Biochemist: The target is SSU ribosomal protein S30P, or sigma 54 modulation protein, from Gammaproteobacteria: MIIDITSKSIDITPTIRERIENRFAKLEKPQIPLIKPQVIITREKQDYKVEAKIGVPNGQLFASEQHEDLYAAINGLGHKLERQLRRHHTKPITERVDSSLDVNQSASSNL

The starting design is a nanobody: QVQLVESGGGLVQAGGSLRLSCAASGSISSISAMGWYRQAPGKERELVAAIYTSDGDTYYADSVKGRFTISRDNAKNTVYLQMNSLKPEDTAVYYCAAERRRSVDLYWGQGTQVTVSS

A model of the two together, with the target as the first chain:
């Protein structure tokens, strides 16, 4: 999987790149390919902010996470994306309470 | 300030095993990841395996998956690389590295030679 990983504030080390690539590989399902995934990393004072934009069939996902440990931020980002993917493909009528403007909208990083 | 001391390299026949050790000391609470890199003659240094402090998850390069295992002993602040089914292509200097949480700078060990004869 090719992921566009960028930062203006830190160098993207092999350890960082591989963590992100492996995390995103775990998100991908046969019926839900990840399209042009992008990750932006920003160093902010005492924290790292990680942001993702990912295309999926019938939509887009956005997520953001912040933590003093970069790898914890990447982990939290992955969990948010995983939850969005599950909601996108398992939204039975009775359980759609947190995305009232549903299925016909691009997914976003927890507006 | 982190110090890394590597051990366990040597000469081994193809199909054999070695275990590398990397003991970390100093400001170890500031480490976000530890890993092993290797550099063969005429090649660039490459990441072989890593273990992340935040959740203990691991990474392996495709060339070593199923043969190498990284592990950590938190009580000893030591990371191990168990290398099984060694091939001549695994011949390299193996370096332990630790990544700082705040700056992502890498600290490096001195390197230990691994030579796999056919």
């Amino acid at each position: 999987m090719i992921i566009d990983i960028t930062s203006k504030s830190i160098d993207i080390t092999p350890t960082i790149r591989e963590r992100i690539e492996n995390r995103f590989a775990k998100l991908e399902k046969p019926q839900i390919p990840l399209i042009k995934p992008q990750v932006i990393i920003t160093r902010e004072k005492q924290d790292y902010k990680v942001e993702a934009k990912i295309g999926v069939p019938n939509g887009q996902l956005f997520a953001s996470e912040q933590h003093e440990d970069l790898y914890a931020a990447i982990n939290g980002l992955g969990h948010k994306l995983e939850r969005q993917l599950r909601r996108h493909h398992t939204k039975p009528i009775t359980e759609r309470v947190d995305s009232s403007l549903d299925v016909n909208q691009s997914a976003s990083s927890n507006l | 300030q982190v110090q890394l001391v590597e051990s366990g390299g040597g000469l081994v026949q193809a199909g054999g095993s070695l275990r590398l050790s990397c003991a970390a000391s100093g400001s170890i609470s500031s480490i976000s990841a530890m890993g092993w890199y290797r550099q063969a003659p005429g090649k660039e240094r490459e990441l072989v395996a890593a273990i992340y402090t935040s959740d203990g998850d691991t990474y392996y390069a495709d060339s070593v998956k199923g043969r190498f295992t990284i592990s950590r002993d938190n009580a000893k602040n030591t990371v191990y690389l168990q290398m099984n089914s060694l091939k001549p292509e695994d011949t390299a200097v193996y370096y332990c590295a630790a990544e700082r949480r705040r700056s992502v700078d890498l600290y490096w060990g001195q390197g230990t030679q691994v030579t796999v004869s056919s």

How does it sit on the target?

Structural biologist: The structures and binding effects are all computed, not measured, so they may be mistaken. Numbering is sequential along each chain, with no antibody scheme. The binder's framework residues Tyr37 and Leu47 rest on target Pro14, while CDR2 lies along the helical stretch bearing Thr15, Glu18 and Arg19. All three CDRs meet target Tyr71, and CDR3 also reaches target strand residues Arg43 and Tyr48.

Biochemist: What does Tyr52→Ala do?

Structural biologist: Tyr52, in CDR2, hydrogen-bonds to the backbone of target Thr15 and lies against Arg19 and Tyr71. The replacement is predicted to weaken binding greatly. No reliable pose emerges, probably because a methyl group can neither fill the ring's space nor supply its hydrogen bond.

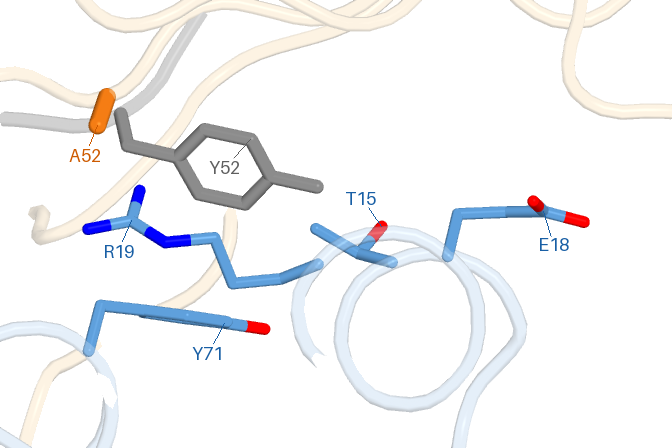
Tyr52→Ala is overlaid on the starting pose, with the old side chain gray, the new one orange, and target Thr15, Arg19 and Tyr71 blue. In every panel, a dashed line is a polar contact in that particular model; the text counts only contacts that most of the models share.

Biochemist: And Ser54→Ile, in the same loop?

Structural biologist: The serine touches target Ala72. Computed binding goes up, making this mutant the parent sequence for further replacements. Isoleucine reaches target Asp69 and Tyr71 as well, so its larger, nonpolar side chain probably buries more surface, although binder Val104 loses contact with target Tyr48.

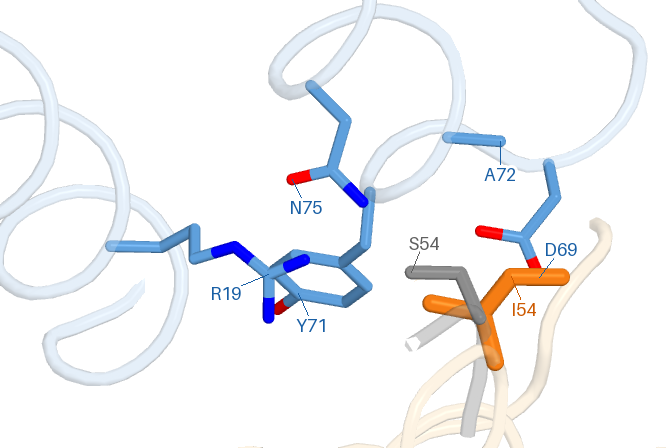
Ser54→Ile is shown beside target Asp69, Tyr71 and Ala72.

Biochemist: What about Arg101→Lys in CDR3?

Structural biologist: Arg101 forms a salt bridge with target Asp69, and its backbone hydrogen-bonds to target Tyr48. Predicted binding is about the same, so arginine stays. Lysine keeps the backbone bond but loses Asp69, suggesting that the salt bridge adds little.

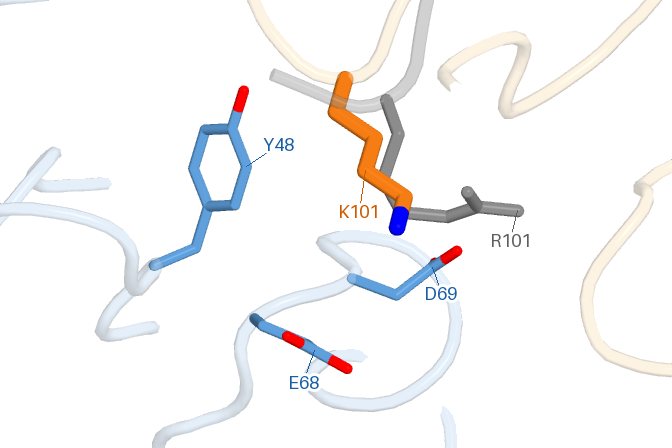
Arg101→Lys appears with target Tyr48, Glu68 and Asp69.

Biochemist: How does Glu99→Lys fare?

Structural biologist: Glu99, also in CDR3, hydrogen-bonds to target Thr13, Thr15 and Tyr71 in the parent sequence. Computed binding goes down sharply, and the mutant cannot be placed with confidence. Those target residues all carry hydroxyls, and lysine presumably cannot stand in for a carboxylate that accepts hydrogen bonds.

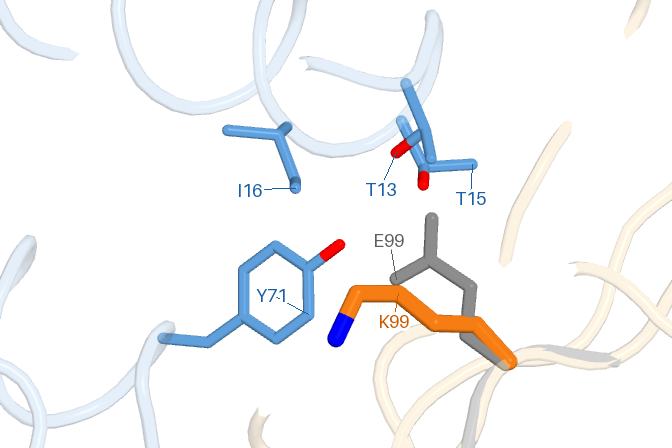
Glu99→Lys is overlaid on the parent's pose near target Thr13, Thr15 and Tyr71.

Biochemist: And Glu99→Leu?

Structural biologist: That offers glutamate's polar partners a hydrocarbon side chain. It too is predicted to weaken binding severely, with no dependable pose. Since leucine is neutral, the likely problem in both mutants is the lost hydrogen bonding, beyond any effect of positive charge.

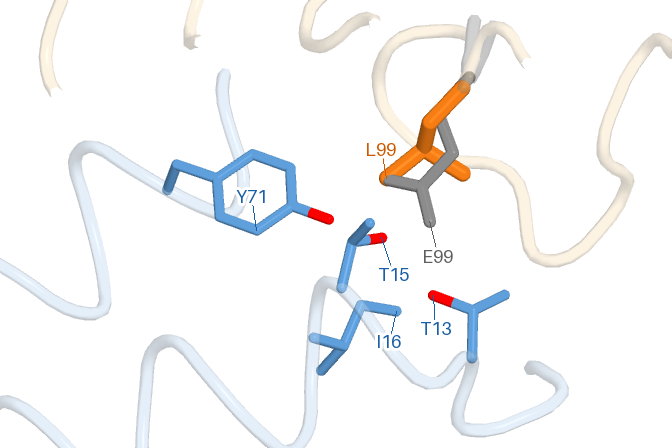
Glu99→Leu is laid onto the parent's pose beside target Thr13, Thr15 and Tyr71.

Biochemist: What happens with Glu99→Arg/Ser103→Asn?

Structural biologist: Glu99 has those same hydrogen bonds, while Ser103 in CDR3 only grazes target Arg43 and Tyr48. Computed binding falls steeply, and the pose is uncertain. The replacements cannot be judged separately, though the result fits the other losses of Glu99.

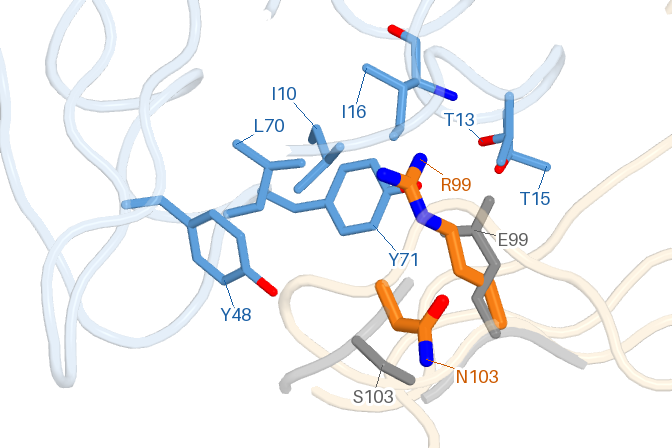
Glu99→Arg/Ser103→Asn is superimposed on the parent's pose with target Thr13, Thr15, Tyr48 and Tyr71.

Biochemist: Back in CDR2, what does Asp57→Glu do?

Structural biologist: Asp57 makes a salt bridge with target Arg23. The replacement is predicted to strengthen binding, and it joins Ile54 in the parent sequence. Glutamate pairs with target Arg19 and Lys26 as well as Arg23. Its extra methylene probably lets the same charge reach more of this basic patch.

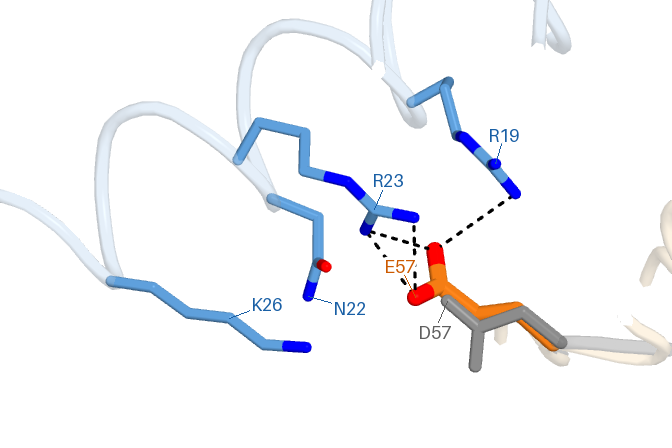
Asp57→Glu is shown with target Arg19, Arg23 and Lys26.

Biochemist: How about Arg102→Lys?

Structural biologist: The backbone of this CDR3 arginine hydrogen-bonds to target Arg43 and Tyr48, while its positive charge sits near that of Arg43. Computed binding hardly moves, and the parent sequence stands. Lysine preserves the backbone bonds without the close approach of like charges, so that repulsion seems to cost little.

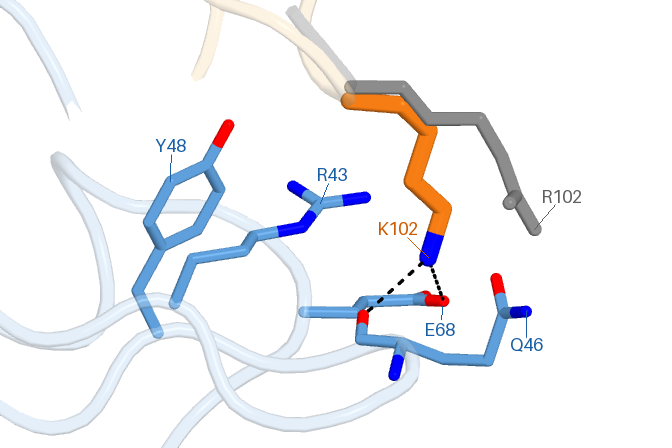
Arg102→Lys appears near target Arg43, Gln46 and Tyr48.

Biochemist: And Arg102→Val?

Structural biologist: This removes the charge beside target Arg43 altogether. Predicted binding is again essentially unchanged, and arginine stays. Valine makes the same backbone bonds, which suggests that the main chain does the work here.

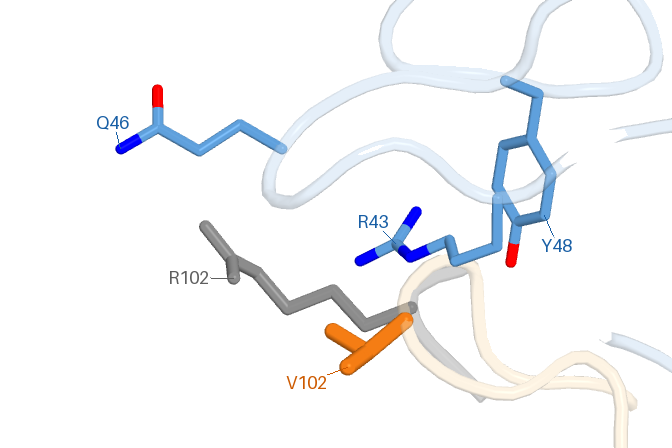
Arg102→Val is drawn with target Arg43, Gln46 and Tyr48.

Biochemist: What comes of Tyr52→Arg?

Structural biologist: In the parent sequence, the tyrosine nestles against target Thr15, Arg19 and Tyr71 and bonds to the Thr15 backbone. Computed binding goes far down, leaving no trustworthy pose. Arginine is large, but it probably cannot reproduce the fit of a rigid ring tipped with a hydroxyl, and target Arg19 may repel it.

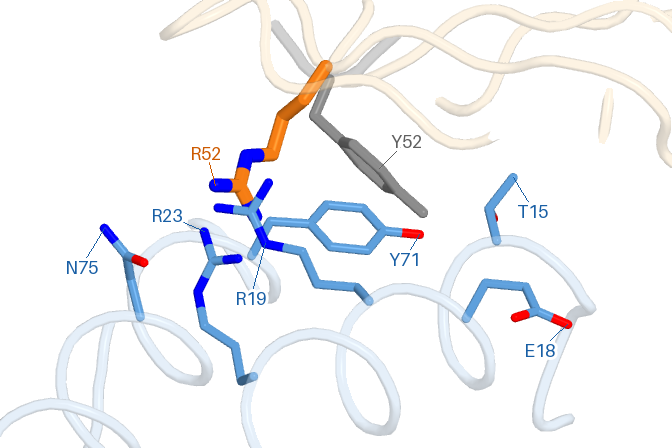
Tyr52→Arg is overlaid on the parent's pose among target Thr15, Arg19, Arg23 and Tyr71.

Biochemist: And Tyr59→Glu?

Structural biologist: Tyr59, in CDR2, leans on target Glu18. The replacement is predicted to weaken binding greatly. Without a reliable pose I can only infer the cause: the ring's packing is lost, and an acid would face another acid.

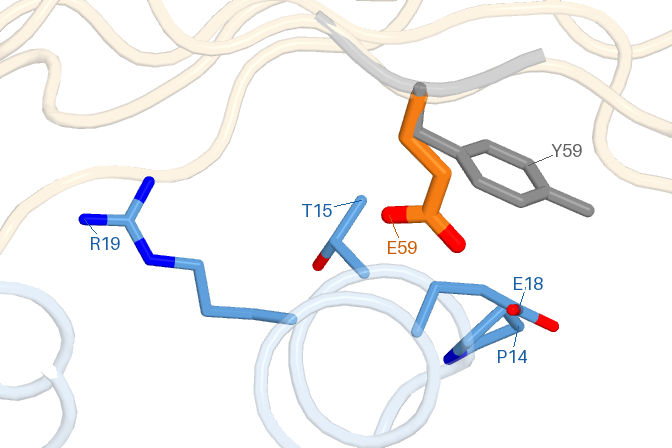
Tyr59→Glu is laid onto the parent's pose near target Pro14, Thr15, Glu18 and Arg19.

Biochemist: What does Arg101→Gly/Val104→Phe do in CDR3?

Structural biologist: Besides its backbone bond to target Tyr48, Arg101 now touches target Glu68 and pairs with Asp69. Val104 contacts target Ile10, Ile16 and, in this parent, Tyr48. Computed binding goes up, and both replacements enter the parent sequence.

Glycine keeps only the backbone bond, while phenylalanine retains valine's partners and adds target Leu70. Elsewhere, binder Ala33 gains contact with target Thr15, and binder Tyr52 gains a hydrogen bond to the backbone of target Arg19. Binder Ile54 leaves target Tyr71, and binder Asp55 loses a salt bridge to target Arg23. Fuller packing of the hydrophobic pocket is a plausible explanation, but glycine may also let the loop adjust, and neither replacement can take sole credit.

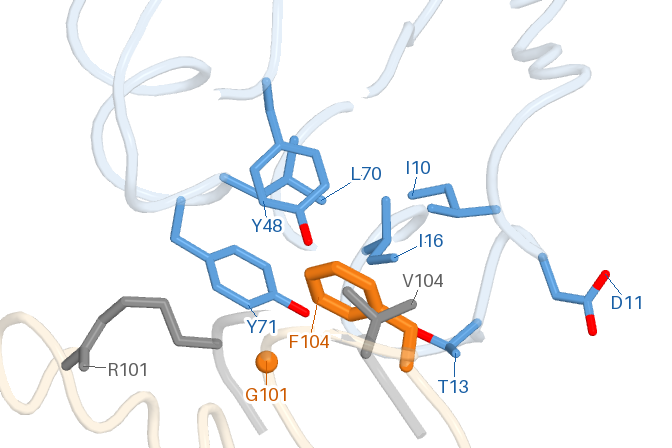
Arg101→Gly/Val104→Phe is shown with target Ile10, Ile16, Tyr48 and Leu70.

Biochemist: What about Ser103→Gly?

Structural biologist: Ser103 has no persistent contact with the target in this parent. Computed binding stays about level, so serine remains. Glycine merely brushes target Tyr48, consistent with a position that contributes little.

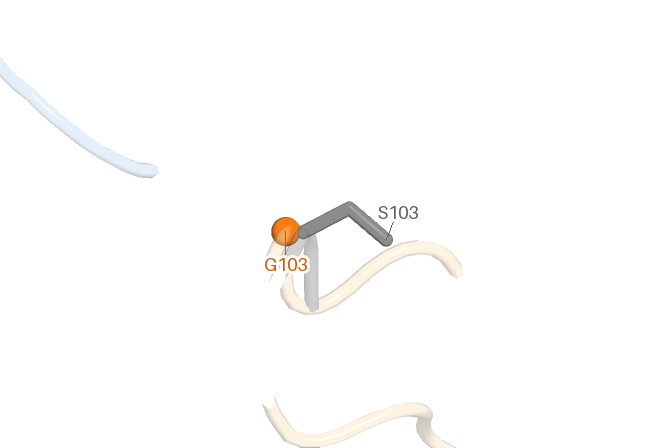
Ser103→Gly is shown with no target residue near enough to draw.

Biochemist: How does Tyr52→Phe fare?

Structural biologist: Tyr52 now hydrogen-bonds to the backbones of target Thr15 and Arg19, and lies against both residues and Tyr71. Removing its hydroxyl is predicted to weaken binding sharply. Phenylalanine keeps the packing, but the hydrogen bonds vanish, and binder Ala33 loses target Thr15. Together with the alanine and arginine mutants, this suggests that the site needs a precisely placed hydroxyl, and that bulk alone is insufficient.

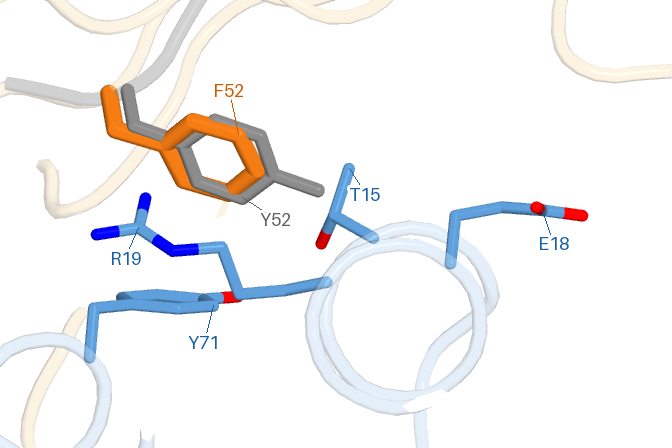
Tyr52→Phe appears beside target Thr15, Arg19 and Tyr71.

Biochemist: And Tyr59→Arg?

Structural biologist: This puts a positive charge where the ring rests on target Glu18. Computed binding drops a long way, even though arginine touches Glu18, forms a salt bridge with it and reaches target Asn22. Those contacts do not explain the loss. Since both charges fare poorly, the position may prefer a neutral aromatic ring.

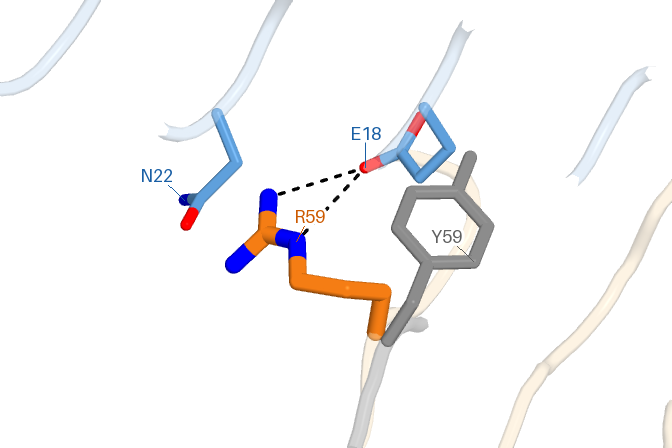
Tyr59→Arg is drawn with target Glu18 and Asn22.

Biochemist: What happens with Phe104→Gly?

Structural biologist: Phe104 sits among target Ile10, Ile16, Tyr48 and Leu70. Computed binding goes down steeply, so phenylalanine stays. Glycine only skims Tyr48. Binder Ala33 shifts from target Thr15 to Tyr71, binder Asp55 regains its salt bridge to target Arg23, and binder Glu57 hydrogen-bonds to target Asn22. These gains apparently cannot offset an empty hydrophobic pocket.

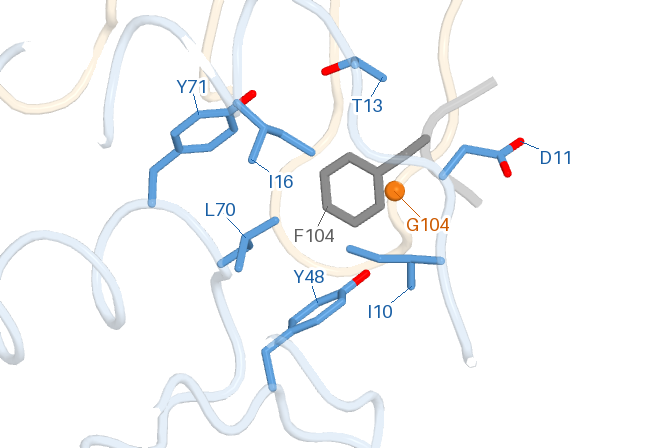
Phe104→Gly is shown among target Ile10, Ile16, Tyr48 and Leu70.

Biochemist: Which design comes out best overall?

Structural biologist: The one carrying Ser54→Ile/Asp57→Glu/Arg101→Gly/Val104→Phe: QVQLVESGGGLVQAGGSLRLSCAASGSISSISAMGWYRQAPGKERELVAAIYTIDGETYYADSVKGRFTISRDNAKNTVYLQMNSLKPEDTAVYYCAAERGRSFDLYWGQGTQVTVSS

Together, these replacements are predicted to strengthen binding greatly over the starting design, and the interface is modelled with confidence.

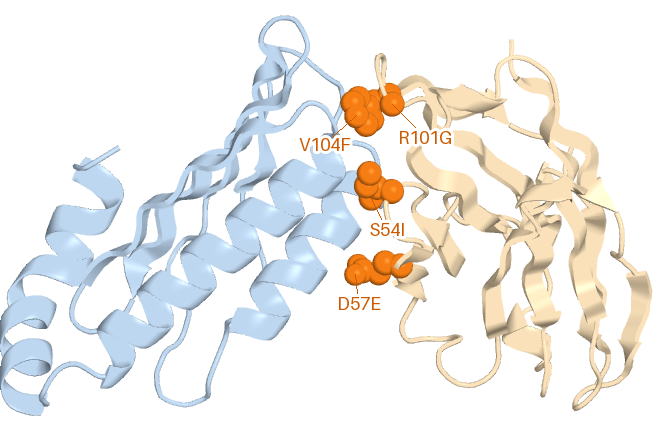
The whole complex has the target in pale blue and the binder in pale orange, with orange spheres marking Ser54→Ile/Asp57→Glu/Arg101→Gly/Val104→Phe.

Biochemist: So what does this target want from a binder?

Structural biologist: The predictions favor polar anchors combined with hydrophobic packing. Binder Tyr52 reaches the backbone of target Thr15 and Arg19, binder Glu99 bonds to target Thr13, Thr15 and Tyr71, and binder Tyr59 covers target Glu18. Every replacement tried at those positions belongs to a mutant with far lower computed binding.

They also favor a large hydrophobic side chain at binder position 104 for the target's Ile10, Ile16, Tyr48 and Leu70, though phenylalanine's advantage over valine is seen only alongside Gly101. Isoleucine suits position 54 near target Asp69, and the longer acid, glutamate, suits position 57 opposite target Arg19 and Arg23. Binder positions 101 and 102 bond through their backbones and, like 103, tolerate some side-chain variety.

The changes to avoid, by these predictions, are removing the hydroxyl at 52 or the carboxylate at 99, emptying the pocket around 104, and trading the ring at 59 for a charge, even one that makes a salt bridge.